# Sequence changes at the interface of a nanobody and a NIPSNAP domain

The target was a NIPSNAP domain-containing protein from Actinomycetes.

Target sequence: MRTYELRAYTLSSREAFDSYRTVHYPRHPTGFAHHGVGLHGLWTAQDGSLVLYALVSYAEGEDPEKVAERFMRSAEFQADMAGFDPSTIVDVTTTRFKPSAGSPLL

Starting nanobody, numbered sequentially along the chain: QVQLQESGGGLVQPGGSLRLSCAASGSLSPSYYLGWYRQPPGKQREWVATIIRNLLMFYADSVKGRFAISRDNAKNTVYLQMNDLKPEDTAVYYCNARRGYVESWGQGTQVTVSS

All structures and outcomes described here were computational predictions, not measurements.

## The surroundings of the target's P86

The first step applied Y33→Q + F58→L + Y101→F to the starting nanobody, the initial working design. Y33 in CDR1 had rested against target P86 and S87, F58 in CDR2 against target F77, M81 and P86, and Y101 in CDR3 against target V90. The predicted interaction was essentially unaffected, and the variant was not kept. In an altered pose, Q33 hydrogen-bonded to the backbone of target I89 and V90, L58 retained the hydrophobic partners of F58, and F101 had no lasting contact. Gains and losses may have cancelled.

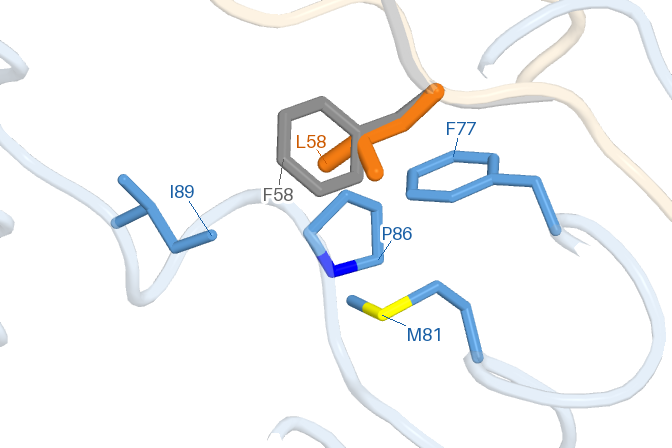
F58→L near target F77, M81, P86 and I89, with the old binder laid onto the new pose, the old side chain gray, the new one orange and target residues blue. The close-ups each come from a single predicted structure, whose polar contacts are dashed; only those that persist from model to model count as bonds in the text.

Next came I52→P + M57→R + Y101→T. In CDR2, I52 had lain against target P86 and M57 had grazed target Q78, while Y101 covered target V90. Together these replacements greatly hindered predicted binding. No reliable pose emerged; proline may have distorted the loop, or threonine may have been too small to cover the valine.

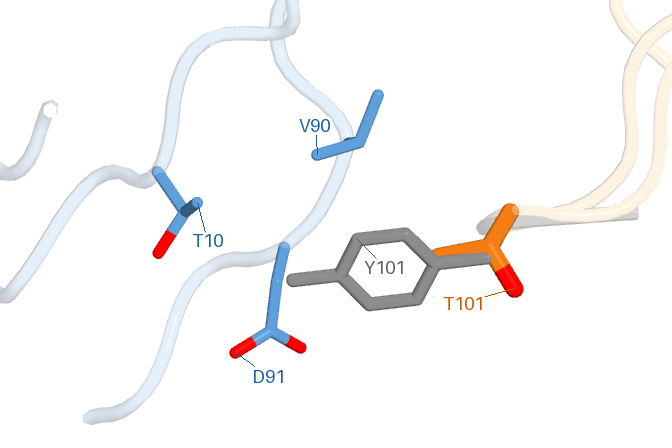
Y101→T with target T10, V90 and D91.

The third step was T50→Y + I52→V + F58→Y. All three original CDR2 residues had touched target P86, and T50 also hydrogen-bonded to target D85. The variant was expected to bind far more weakly and could not be placed with confidence. A tyrosine at 50 could have crowded the aspartate, although no replacement was isolated.

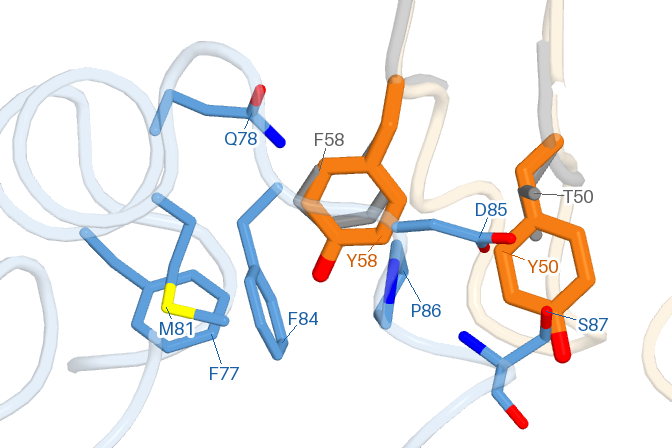
F58→Y and T50→Y laid onto the earlier design's pose, with target F77, Q78, M81 and F84 to S87.

R53→Y was then tried alone, at a CDR2 position with no persistent target contact. The prediction marked it as a much worse binder. Its pose was uncertain, and the earlier contacts offered no explanation.

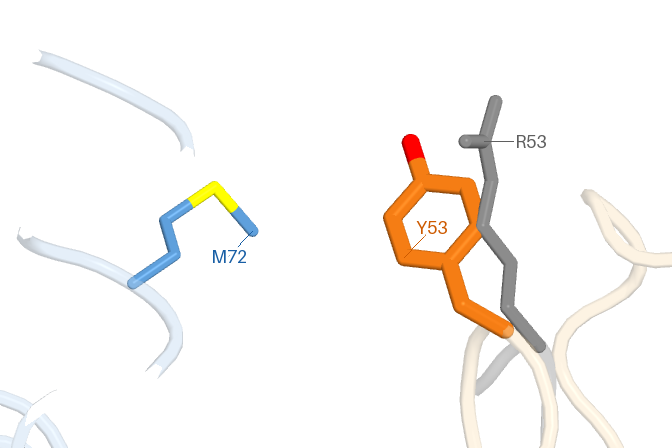
R53→Y with target M72.

T50→N + L55→D + R98→S followed. T50 had engaged target D85 and P86, L55 in CDR2 had brushed target R73, and R98 in CDR3 had lain along target S87, hydrogen-bonding to its backbone. Interaction was predicted to be strongly disfavoured, with no dependable pose. Serine lacks the reach of arginine, and asparagine may have fitted the aspartate poorly, but their shares could not be separated.

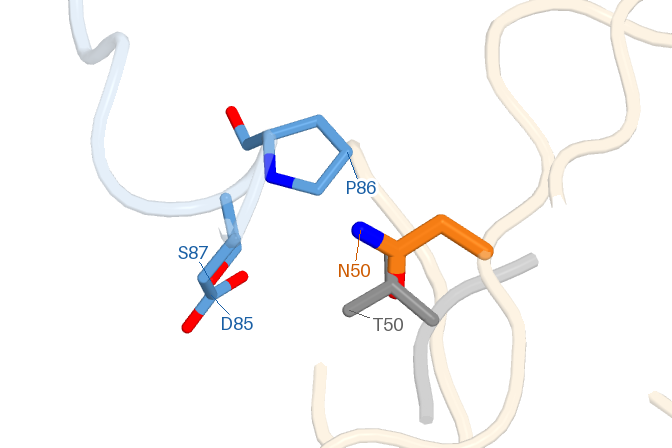
T50→N with target D85, P86 and S87.

Y33→F removed only the hydroxyl from the ring that lay against target P86 and S87. This severely hindered modelled binding and left the pose unresolved. The contacts did not explain it, since the hydroxyl had no identified hydrogen bond. The position may have preferred a polar group, which glutamine had also supplied.

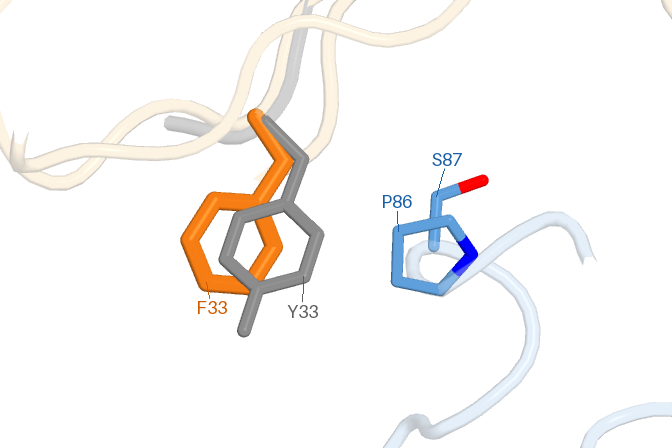
Y33→F laid onto the earlier design's pose, with target P86 and S87.

## CDR2 and the target's helical surface

The working design was still the starting sequence when L56→F enlarged the CDR2 residue resting on target M72. The variant was expected to bind about as strongly as before and was set aside. The ring touched both M72 and R73 of the target, suggesting that there was room for bulk but little reward for it.

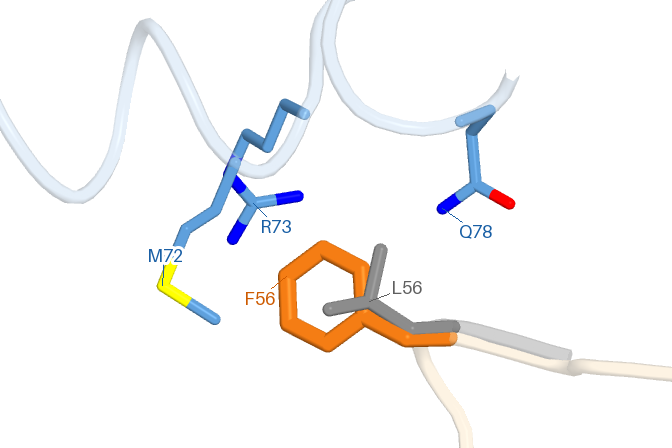
L56→F with target M72, R73 and Q78.

The next step combined L56→I + F58→Y + Y101→G, altering the binder's contacts with target M72, the F77, M81 and P86 patch, and V90, respectively. This was probably a far poorer binder, and no convincing complex was modelled. Glycine left no side chain to cover the valine, and tyrosine brought a hydroxyl to a nonpolar patch; either could have contributed.

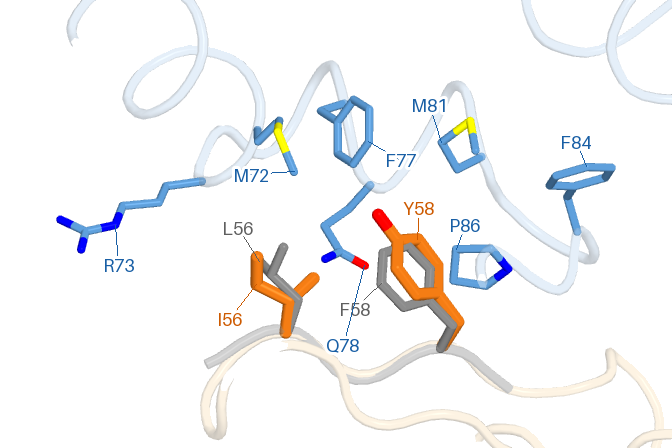
F58→Y and L56→I laid onto the earlier design's pose, with target M72, R73, F77, Q78, M81, F84 and P86.

F58→V tested the residue on target F77, M81 and P86 by itself. Interaction was predicted to be disfavoured, and the pose became uncertain. Valine was probably too short to span a patch that leucine, in the first step, had still reached.

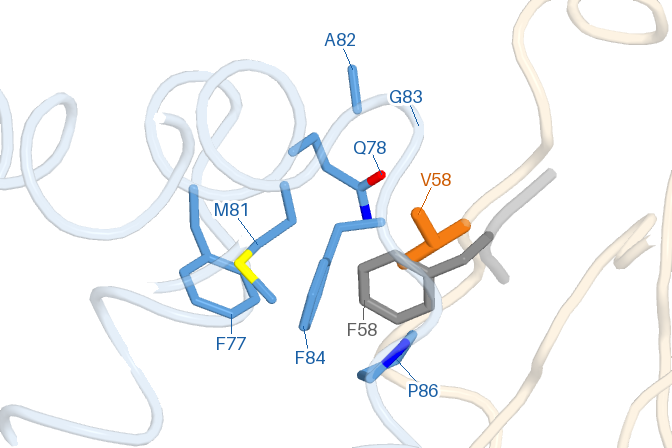
F58→V with target F77, Q78, M81 to F84 and P86.

L55→E put a negative charge where leucine had only brushed target R73. It helped predicted binding, and the variant became the working design. E55 formed a salt bridge with that arginine, while binder R53 gained one with target E69 and binder F58 reached target Q78. Charge pairing plausibly settled CDR2 against the helix, although it also left binder R53 close to the like-charged target R73.

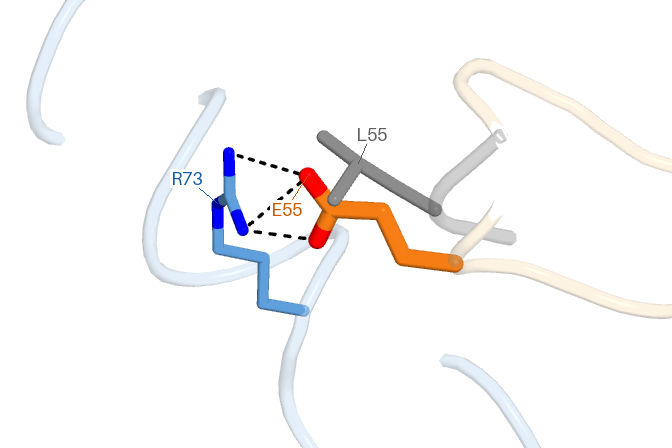
L55→E with target R73.

On this background came R53→Y + L56→Q + Y101→S. R53 had paired with target E69, L56 had lightly touched target M72, R73 and Q78, and Y101 had covered target V90. The variant was expected to bind much more weakly and had no trustworthy pose. Loss of the salt bridge or of the ring over the valine were both possible causes.

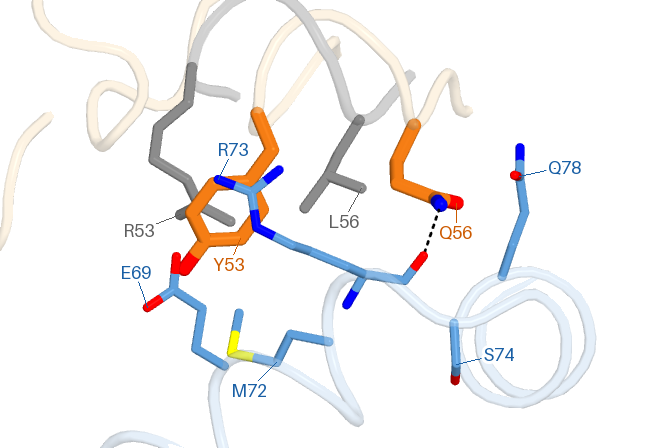
R53→Y and L56→Q with target E69, M72, R73, S74 and Q78.

## The centre and flanks of the interface

T50→S + R53→F + R98→Y changed the binder's polar links to target D85, E69 and S87, respectively. The prediction pointed to a much worse binder, without a settled pose. Phenylalanine could not pair with glutamate, and tyrosine may have missed the backbone that arginine reached, though neither was tested alone.

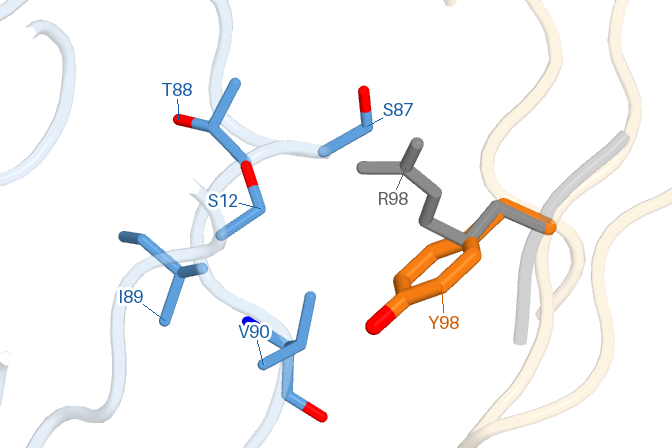
R98→Y laid onto the earlier design's pose, with target S12 and S87 to V90.

Y33→N + I52→D + M57→L came next. Y33 had lain against target P86 and S87, I52 against P86, and M57 at the edge of target Q78. The modelled interaction was heavily disfavoured, and its geometry was unclear. One possible cause was an aspartate beside the nonpolar proline and near the target's own acidic D85.

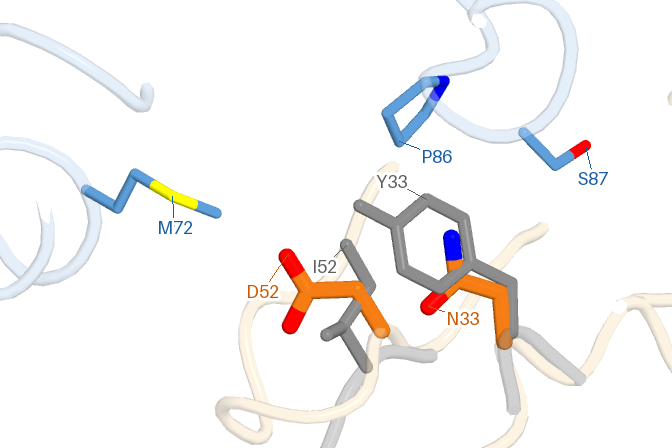
Y33→N and I52→D laid onto the earlier design's pose, with target M72, P86 and S87.

Y101→F took the hydroxyl from the residue on target V90. It was roughly neutral for predicted binding and was not carried forward. F101 kept the contact, implying that the ring mattered more than its hydroxyl.

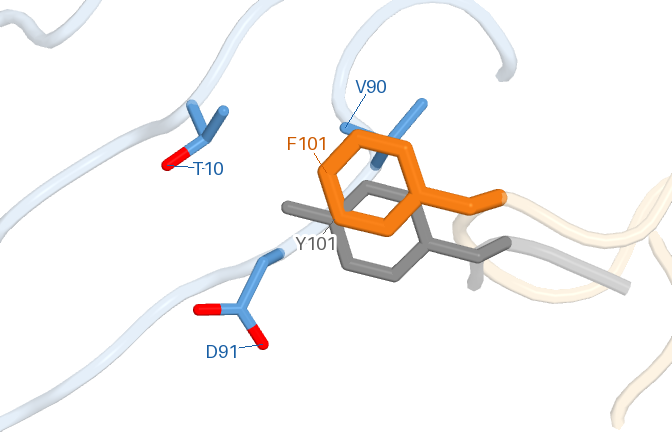
Y101→F with target T10, V90 and D91.

Y33→S + R53→Y + L56→Q was then applied to the E55 working design. Y33 had rested on target P86 and S87, R53 had sat between target E69 and R73, and L56 had skimmed target M72, R73 and Q78. The variant was predicted to bind far more strongly and became the working design.

Y53 now hydrogen-bonded to target E69 and lay against target M72, while Q56 hydrogen-bonded to the M72 backbone and to target Q78. Binder N54 met target R73, and the binder's M57 backbone bonded to Q78. S33 only grazed target S87, binder T50 and I52 left target P86, and the E55 salt bridge disappeared.

A smaller residue at 33 may have let CDR2 shift into this hydrogen-bonded arrangement, which also removed the arginine repulsion. No single replacement could take the credit: R53→Y had fared badly alone on the starting sequence, and also with L56→Q when Y33 remained and Y101 was replaced.

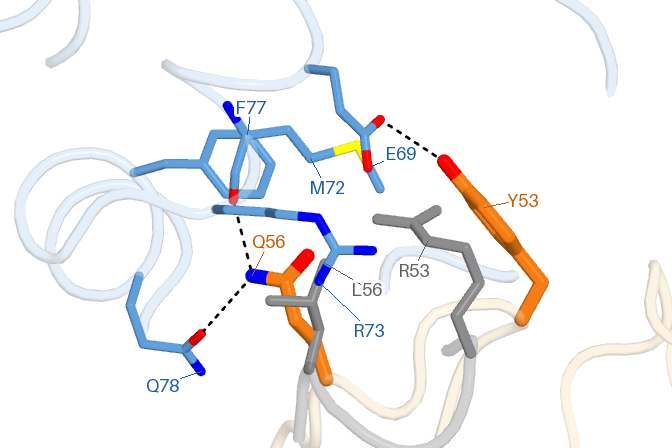
L56→Q and R53→Y with target E69, M72, R73, F77 and Q78.

## CDR3 at the target's S87 and V90

Y101→S removed the ring from target V90 in the new working design. The result was probably a far worse binder, with no well-defined pose. Since phenylalanine had been tolerated, the likely cause was lost hydrophobic cover. This also offered an explanation for earlier variants carrying serine, threonine or glycine here.

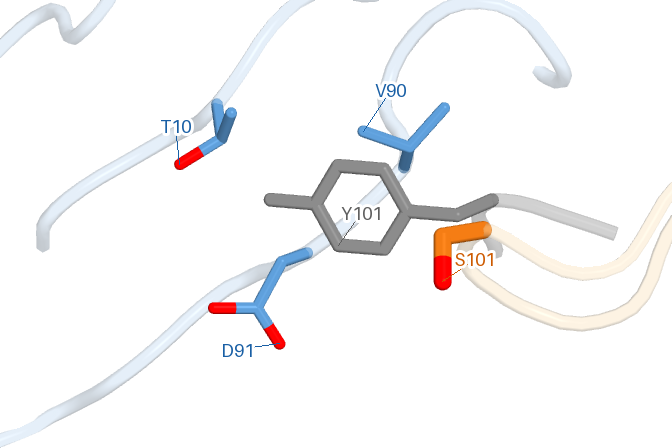
Y101→S with target T10, V90 and D91.

R98→N shortened a residue that lay along target S87 and hydrogen-bonded to both its backbone and side chain. Interaction was predicted to be sharply disfavoured, and the binder could not be reliably positioned. Arginine's long, flexible reach and its hydrogen-bond donors were probably both needed, consistent with the variants containing serine or tyrosine here.

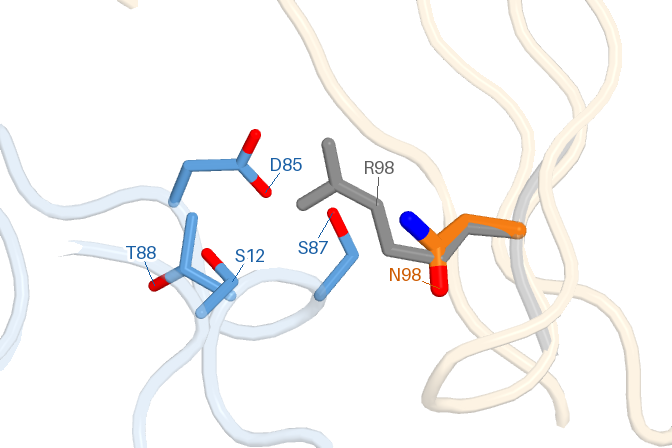
R98→N laid onto the earlier design's pose, with target S12, D85, S87 and T88.

P30→S + Y32→V + Y101→S changed two CDR1 residues without regular target contacts, along with the tyrosine on target V90. The combination greatly hindered predicted binding and yielded no credible pose. Y101→S had done as much alone, so little could be learned about the CDR1 replacements.

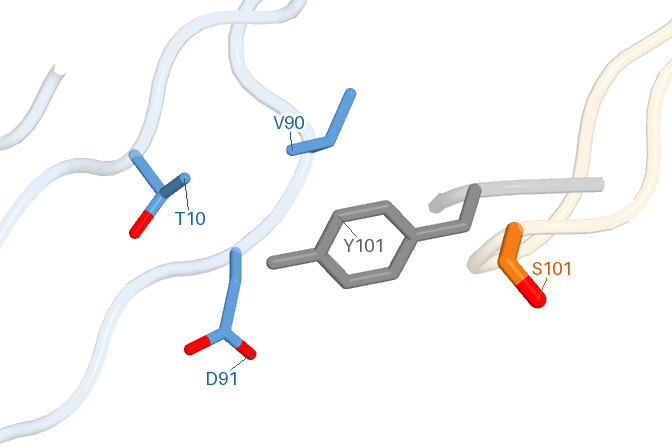
Y101→S laid onto the earlier design's pose, with target T10, V90 and D91.

## The interface as a whole

The best design carried Y33→S + R53→Y + L55→E + L56→Q. It was predicted to bind far better than the starting nanobody, although its modelled interface was only moderately certain.

Final sequence: QVQLQESGGGLVQPGGSLRLSCAASGSLSPSYSLGWYRQPPGKQREWVATIIYNEQMFYADSVKGRFAISRDNAKNTVYLQMNDLKPEDTAVYYCNARRGYVESWGQGTQVTVSS

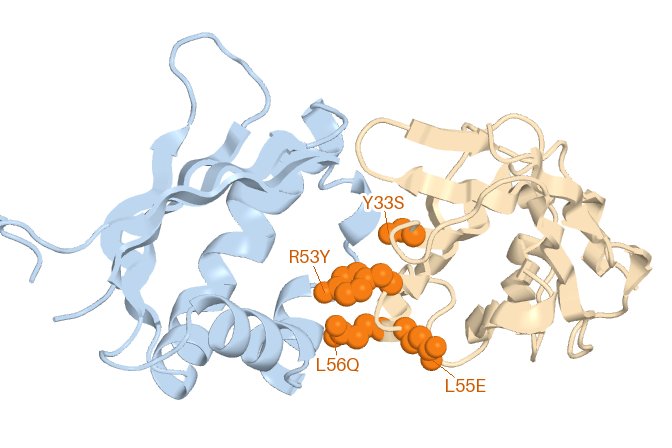
The final complex, with the target pale blue, the binder pale orange and side chains that differ from the start as orange spheres.

The predictions favoured a polar core flanked by hydrophobic contacts. Binder T50 and the framework residues Y37 and W47, the latter two never varied, hydrogen-bonded to target D85, with W47 also covering target G83 to D85. Target S87 called for arginine at binder position 98, target V90 for an aromatic ring at 101, and the target's F77, M81 and P86 patch for a sizeable hydrophobic residue at 58. Along the helical surface, neutral hydrogen-bonding residues, Y53 and Q56, were favoured when accompanied by S33 and Y101. Glutamate at 55 helped the earlier design, but its value once the salt bridge was lost went untested.

The clearest choices to avoid were serine at 101, asparagine at 98, valine at 58 and, in the starting background, phenylalanine at 33 or tyrosine at 53 without accompanying changes. Replacements at 50 and 52 appeared only in poorly performing combinations, so the predictions gave no support for changing them.